# Side-chain swaps in a minibinder against a DUF3467 protein

The target is a DUF3467 domain-containing protein from Candidatus Aenigmatarchaeota archaeon.

Target sequence: MAEKHVNIQIDHRENGFYSDNISIIYNPTKFILDFKQITPRMDHVHGKPQETLAVKHKVVIMDVKFAKIFLNTLKKSIEGYEKKYGEIKTPKTSKKPGKSEIVTSKEEVYIG

Starting binder: MDVTVEIDVVDGVATAKIDATRGDDEWHVVMVLVRESLSDETLRRIARRLAQSSVDILRRLMGQ

Computed backbone of the complex, before any changes:
Amino acid sequence: MAEKHVNIQIDHRENGFYSDNISIIYNPTKFILDFKQITPRMDHVHGKPQETLAVKHKVVIMDVKFAKIFLNTLKKSIEGYEKKYGEIKTPKTSKKPGKSEIVTSKEEVYIG
Amino acid sequence: MDVTVEIDVVDGVATAKIDATRGDDEWHVVMVLVRESLSDETLRRIARRLAQSSVDILRRLMGQ
Repeated sequence: MAEKHVNIQIDHRENGFYSDNISIIYNPTKFILDFKQITPRMDHVHGKPQETLAVKHKVVIMDVKFAKIFLNTLKKSIEGYEKKYGEIKTPKTSKKPGKSEIVTSKEEVYIG
Repeated sequence: MDVTVEIDVVDGVATAKIDATRGDDEWHVVMVLVRESLSDETLRRIARRLAQSSVDILRRLMGQ
């Protein structure tokens, strides 16, 4: 009996990056995960210092069912990590303060 | 496009929630940025700029 083999080809031209920011964008049919690396730097324009945010990002689009599977998969991976290495401590982000900055607009939105 | 943007910063973590609608189209954004080395004021300023960029993207997504 001959064995069948699946050839796996990985495109190594794509480099990873460290991500410190994620935007999760969704509508009724899909989730879009926008992973970002934000690098602040100080530029000088006409002799004045100006802060520039250099942004590197990659976007992943998932249908809603796969997004839910992804969530559960990541949760299991983190649980495994914590069993082996101890609890991951994070800053408190479990609540919304009652003093959130809120902007509501029609047509044009300027946030600041 | 009707847009609501909510930004919150606590202890080195910024979050933003954006809800946008136009006619039958709806889009939602939840963003988190973690930079514990930055002050809350600086982090909030960065979060505002990122939220504006997200609103611009949503406008383009809904303008087609």

Every structure and outcome here comes from computational prediction, and none has been measured.

## D2E, I7R, A51Y and Q52D

Predicted binding is sharply reduced, and the starting design remains the baseline. There, binder D2 rests against target K106, I7 pairs backbones with target E101, A51 grazes target I111, and Q52 hydrogen-bonds to the target backbone at V109 and I111. The candidate has no reliable pose, leaving the cause unclear.

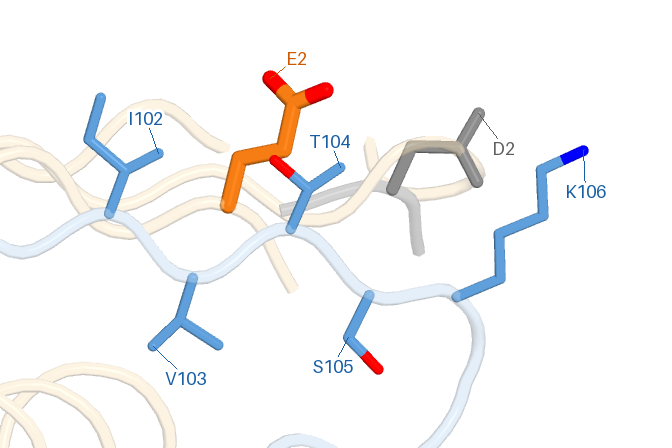
D2E, overlaid on the earlier pose beside target I102 to K106, with the old side chain gray, the new one orange and target residues blue. Only one of the repeated predictions is pictured each time, with dashes for its possible hydrogen bonds; the discussion ignores those that don't recur across predictions.

## R48I and A51D

Predicted binding is essentially unchanged, so the baseline stays. Binder helix residue R48 lies against target I111 and forms a salt bridge with E101, whereas neither I48 nor D51 holds a contact. Binder R44's salt bridge and the backbone bonds of V5 and I7 also disappear. The contacts do not explain why these losses cost so little.

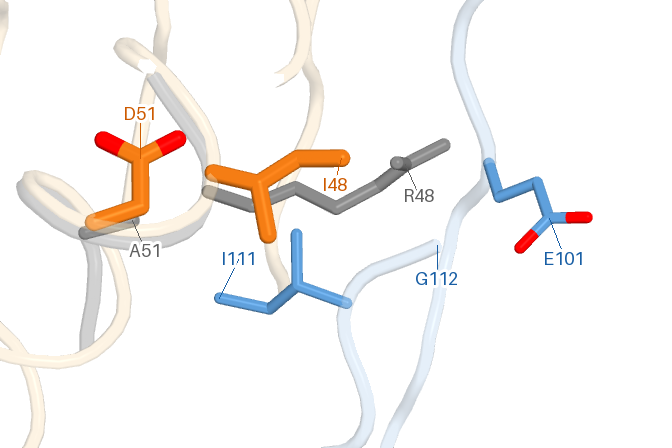
R48I and A51D near target E101, I111 and G112.

## I7S and R59N

This pair is computed to be unfavorable and is dropped. Binder I7, in the first strand, pairs with target E101, while helix residue R59 only brushes target E107 to V109. Serine could make the same backbone bond but favors strands less, which might matter, although no dependable pose emerges.

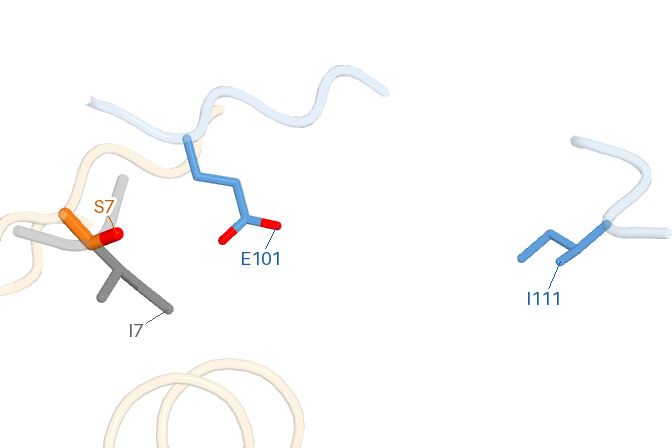
I7S beside target E101 and I111.

## D2S, K17Q, E26D and R44Y

The modelled interface deteriorates, and the baseline stands. Binder D2 and E26 normally touch target K106 and P28, while K17 has no regular partner. Tyrosine cannot reproduce R44's salt bridge to target E101, but with the pose uncertain, that is only one possible cause.

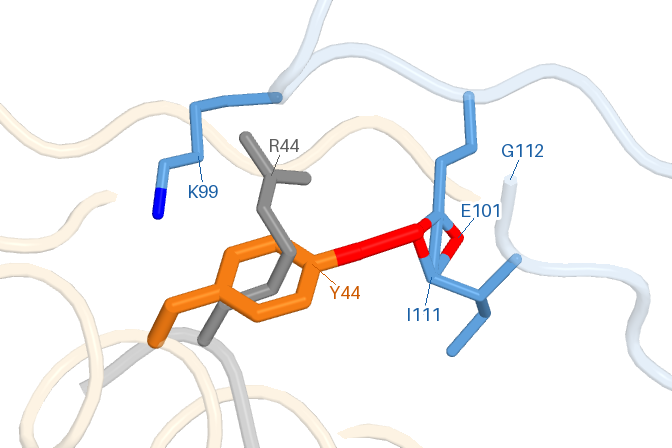
R44Y near target K99, E101, I111 and G112.

## M31D, L33I, V34R and R49A

Predicted binding is reduced, and these swaps are discarded. In the binder's third strand, M31 sits against target S23, L33 against D20 and N21, and V34 pairs backbones with D20. Helix residue R49 covers target L53. Aspartate and alanine plausibly offer too little nonpolar surface, though the candidate gives no trustworthy pose.

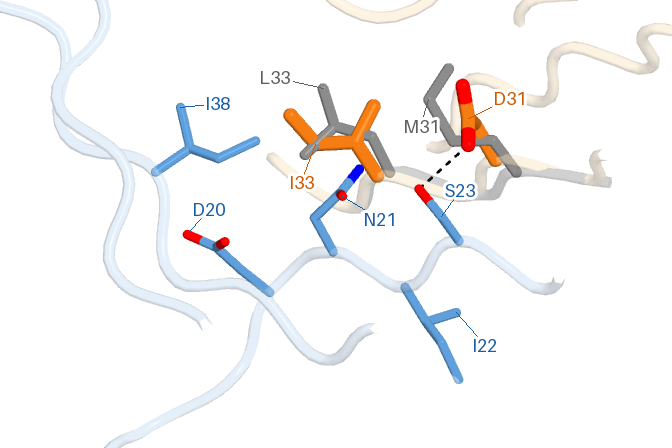
L33I and M31D alongside target D20 to S23 and I38.

## V3W and L33M

The modelled interface improves, and this candidate becomes the baseline. Binder V3 offers a backbone pairing with target S105. Tryptophan keeps it, adds further hydrogen bonding to S105, and spreads across V103, T104 and S105. Nearby, binder T4 reaches target T104, and D8 bonds to S100.

M33 retains target N21 but gives up D20, and binder V32 loses its bond to N21. The broad indole ring seems the likelier source of the gain, though neither swap is tested alone.

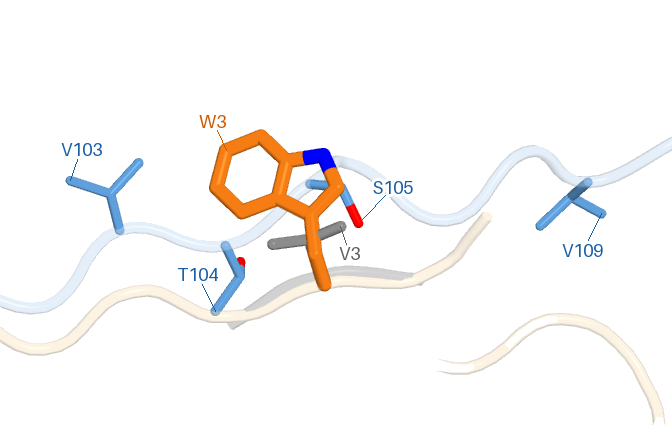
V3W beside target V103, T104, S105 and V109.

## W3V, V30H, V32D and R35D

The combination is computed to be unfavorable and is set aside. Binder V3 touches target V109 but gives up the ring's coverage of V103 to S105. H30 and D32 preserve their backbone pairing with target I24 and I22, and H30 also meets Y26. In the binder loop, D35 loses arginine's salt bridge to target D20 and its bond to the I38 backbone. Putting one acid near another probably adds to the penalty.

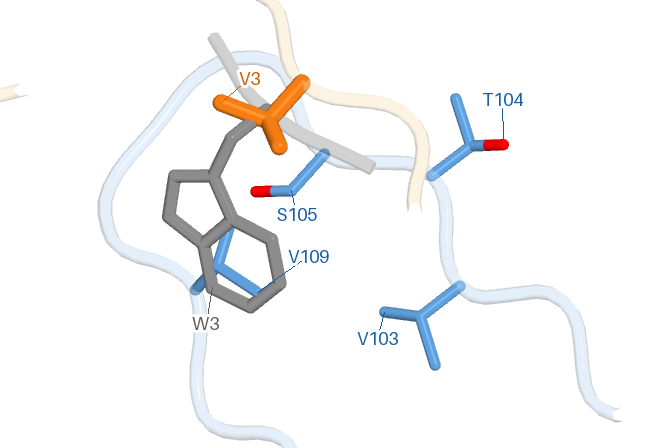
W3V with target V103, T104, S105 and V109.

## V30H, V34P, R35F and R44I

Predicted binding is greatly reduced, with no credible pose, so the baseline holds. Binder V30 and V34 normally pair with target I24 and D20, and proline lacks the amide hydrogen that strand pairing uses. The other swaps remove the positive charges facing target D20 and E101. Several of these changes could contribute.

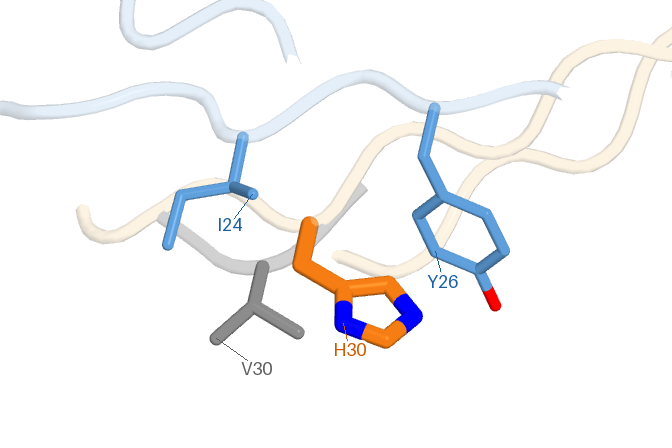
V30H next to target I24 and Y26.

## I7Y and R49H

The modelled interface deteriorates, and neither swap is kept. Binder Y7 maintains the backbone pairing with target E101 and adds side-chain contact there. H49, however, loses both arginine's salt bridge to target E51 and its packing against L53, perhaps because histidine is too short. Binder W3 also slips off target T104.

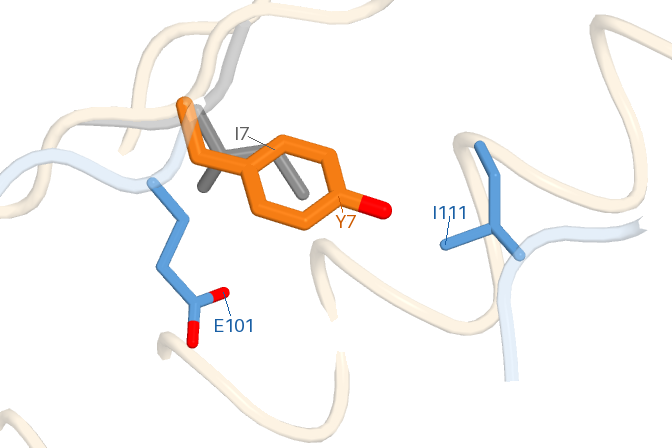
I7Y near target E101 and I111.

## V32I and R49L

Predicted binding is about unchanged, and the baseline is retained. Binder I32 pairs with target I22 just as valine does. L49 gives up the salt bridge to target E51 but, unlike histidine, stays against L53, suggesting that nonpolar contact matters more than charge here. New packing of binder W3, V5 and R48 on target I111 may also compensate.

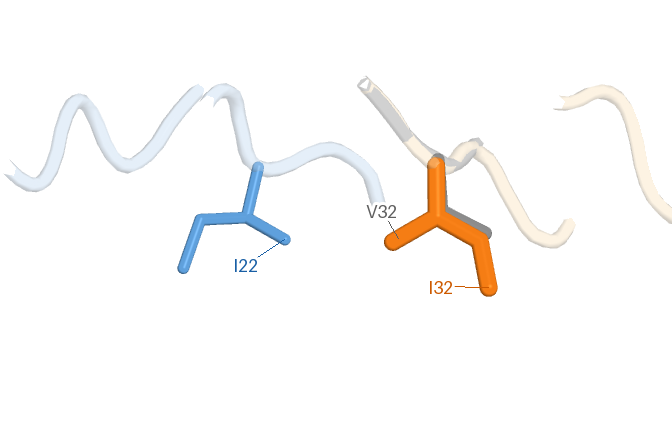
V32I beside target I22.

## D8N and V30N

These swaps are computed to be favorable and enter the baseline. Binder N8 still touches and hydrogen-bonds to target S100, although aspartate's bond to the S100 backbone is gone. N30 keeps valine's backbone pairing with target I24. Removing a negative charge near target E101 might help, but the contacts offer no clear explanation.

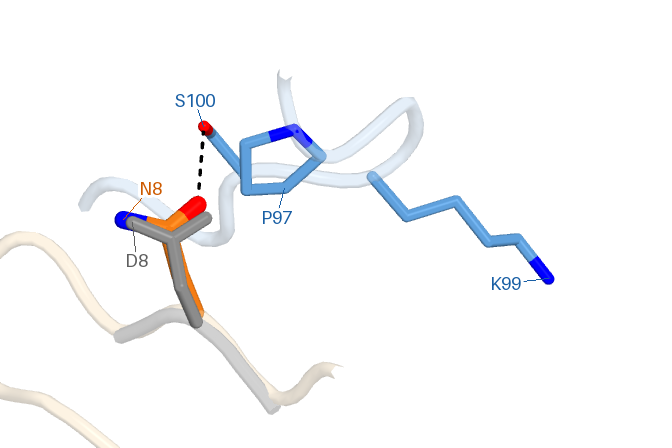
D8N near target P97, K99 and S100.

## R48Q and L61V

Predicted binding is reduced, so the baseline stays. Binder Q48 only skims target I111 and G112, losing arginine's salt bridge to E101, while position 61 has no lasting contact with either side chain. Since the earlier R48I candidate loses that bridge at little cost, charge alone is an incomplete explanation. Lost hydrogen bonds from binder W3 and N8 may contribute.

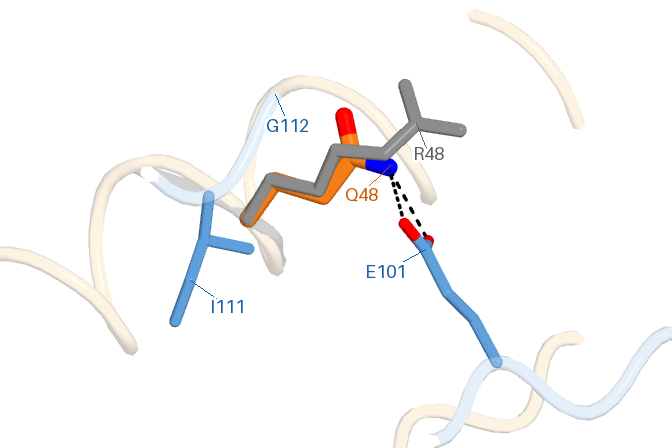
R48Q with target E101, I111 and G112.

## W3S and V29Y

The modelled interface deteriorates, and the pair is dropped. Binder S3 keeps only the backbone pairing with target S105, surrendering tryptophan's packing on V103 to S105 and I111, and N8 leaves target S100. Y29 retains valine's contact with target I25 and adds a hydrogen bond to S23. That and a few new contacts near the binder's N-terminus apparently cannot make up for the missing ring.

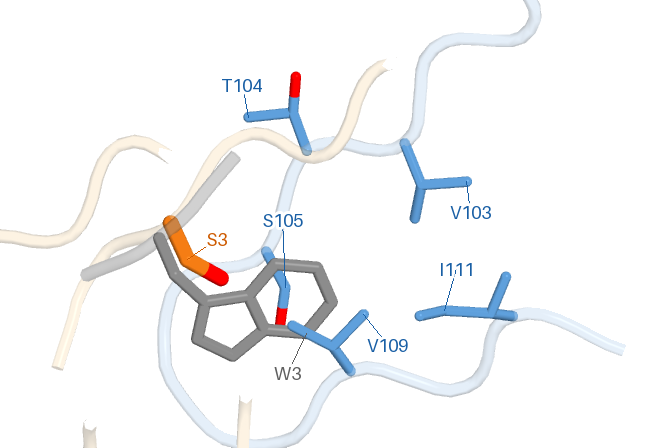
W3S beside target V103 to S105, V109 and I111.

## W27L and R44K

The candidate is computed to be strongly unfavorable and is discarded. Binder W27, in the third strand, spans target I25, Y26, N27, K30 and I32, a patch that leucine is probably too small to cover. Lysine retains R44's charge but may not reach both target E101 and the K99 backbone. No reliable pose forms, and the two effects cannot be separated.

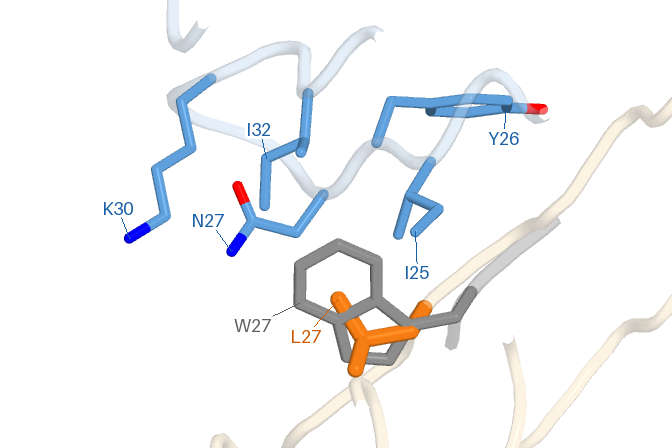
W27L among target I25, Y26, N27, K30 and I32.

## E6V, M33Y, I46R and S54N

Predicted binding is improved, and all four swaps join the baseline. Binder V6 keeps glutamate's contact with target I102, now with a fully nonpolar side chain. Y33 extends methionine's contact with target N21 to D20 and I38.

On the binder helix, R46 preserves isoleucine's packing against target P40 and L53 and adds a salt bridge to E51, a good use of arginine's long stem and charged tip. N54 hydrogen-bonds to target S23, where serine had no steady partner. Binder L50 also gains target L53, and V32 recovers its bond to N21, while M31 loosens from S23. The gain may well be shared.

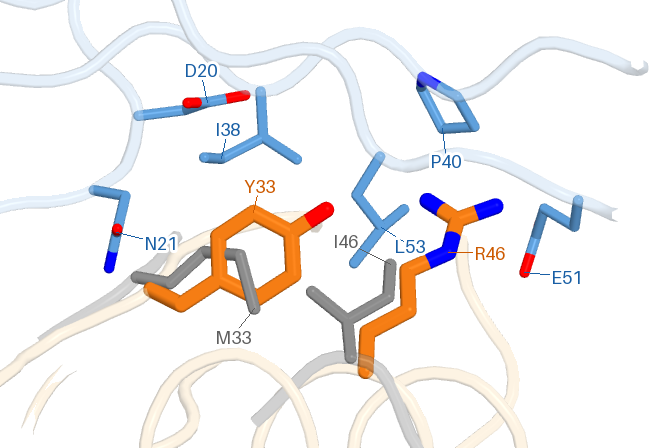
I46R and M33Y with target D20, N21, I38, P40, E51 and L53.

## M31V and N54M

This pair is computed to be unfavorable, leaving the baseline in place. Binder V31 sits closer to target S23 than methionine does, and M54 contacts S23 and I25. However, asparagine's hydrogen bond to S23 is lost, and binder L50 leaves target I38 and L53. The new packing may come at the expense of the helix's fit.

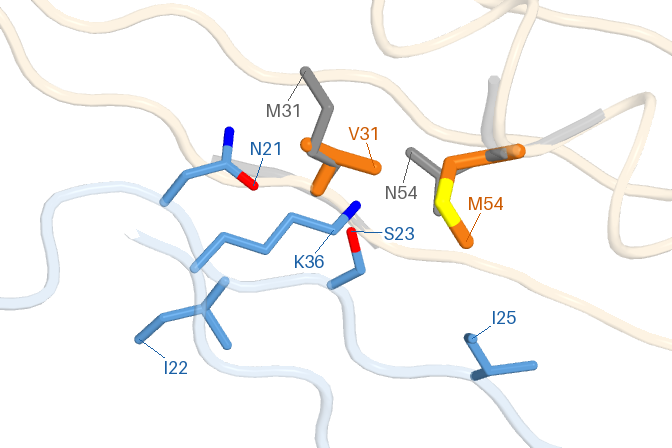
N54M and M31V near target N21 to S23, I25 and K36.

## E26R, R49K, S53T and L58F

The modelled interface deteriorates markedly, and the swaps are not kept. Binder R26 loses glutamate's contact with target P28. K49, despite its charge, holds neither target E51 nor L53, and binder L50 also leaves L53. T53 loses serine's faint touch on target K36. Although F58 settles against target I25 and binder N54 bonds to K36, the loosening around L53 plausibly outweighs them.

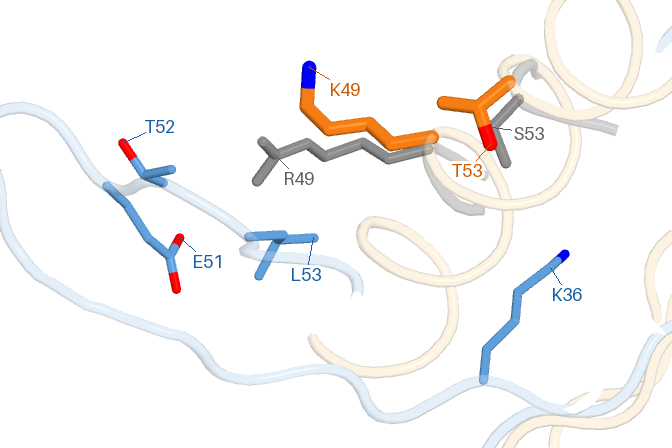
R49K and S53T near target K36 and E51 to L53.

## M31Q and R46I

Predicted binding is reduced, and the baseline stands. Binder Q31, like methionine, only grazes the target strand around I22 and S23. I46 still touches target L53 but loses P40 and the salt bridge to E51, and binder L50 comes away from L53. This supports a role for R46, though the glutamine could also contribute.

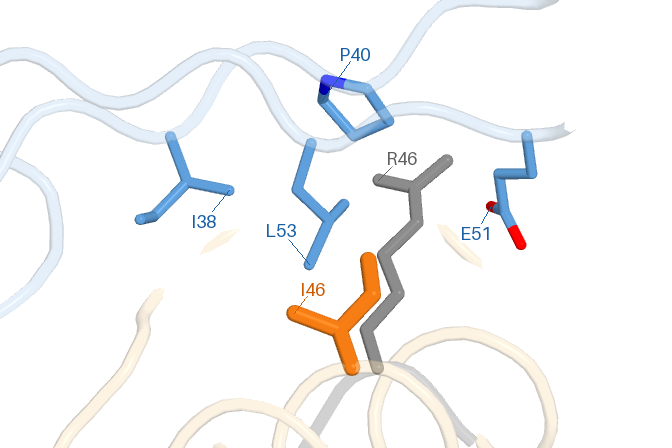
R46I with target I38, P40, E51 and L53.

## H28E, M31G, Y33H and R45E

These swaps are computed to be highly unfavorable and are dropped. Binder E28 keeps histidine's contacts with target Y26 and adds a hydrogen bond. H33 still meets target N21 and I38, trading packing on D20 for a bond to its backbone. The likelier culprits are E45, which replaces a salt bridge to target E51 with a like charge, and G31, whose flexibility may unsettle the binder strand.

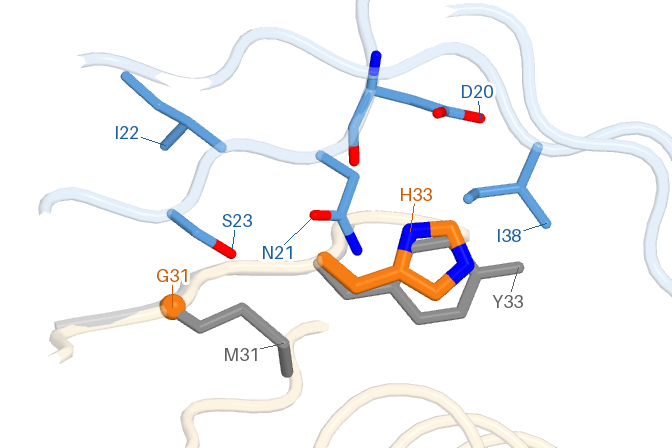
Y33H and M31G beside target D20 to S23 and I38.

## The final design

The best design carries V3W, E6V, D8N, V30N, L33Y, I46R and S54N. Its modelled interface is confident, and predicted binding is greatly improved over the start.

Final binder: MDWTVVINVVDGVATAKIDATRGDDEWHVNMVYVRESLSDETLRRRARRLAQSNVDILRRLMGQ

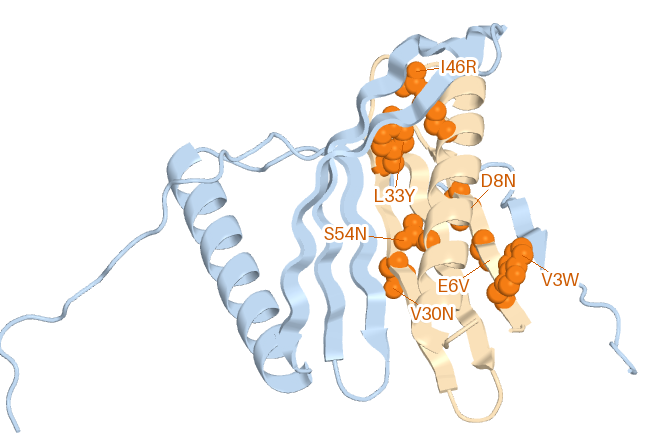
The final complex, with the target pale blue, the binder pale orange and side chains that differ from the start as orange spheres.

## What this target wants

The predictions favor a binder that pairs backbones along two target strands: binder positions 3, 5 and 7 with target S105, V103 and E101, and positions 28, 30, 32 and 34 with target Y26, I24, I22 and D20. Broad aromatic side chains appear to suit this framework, with binder W3 over target V103 to S105, W27 over the patch around I25 and I32, and Y33 reaching I38. Asparagines at binder positions 8 and 54 supply hydrogen bonds to target S100 and S23.

The target's acids are best met by arginine in these models: binder R35 for D20, R44 and less clearly R48 for E101, and R45, R46 and R49 for E51. Binder positions 46, 49 and 50 also seem to need enough nonpolar surface to cover target L53, and leucine appears tolerable at 49.

The predictions argue against shrinking either interface tryptophan, placing acids at binder positions 35 or 45, putting proline or glycine in the third strand, or assuming that lysine can replace arginine. Because every candidate combines swaps, these preferences for individual positions remain inferences.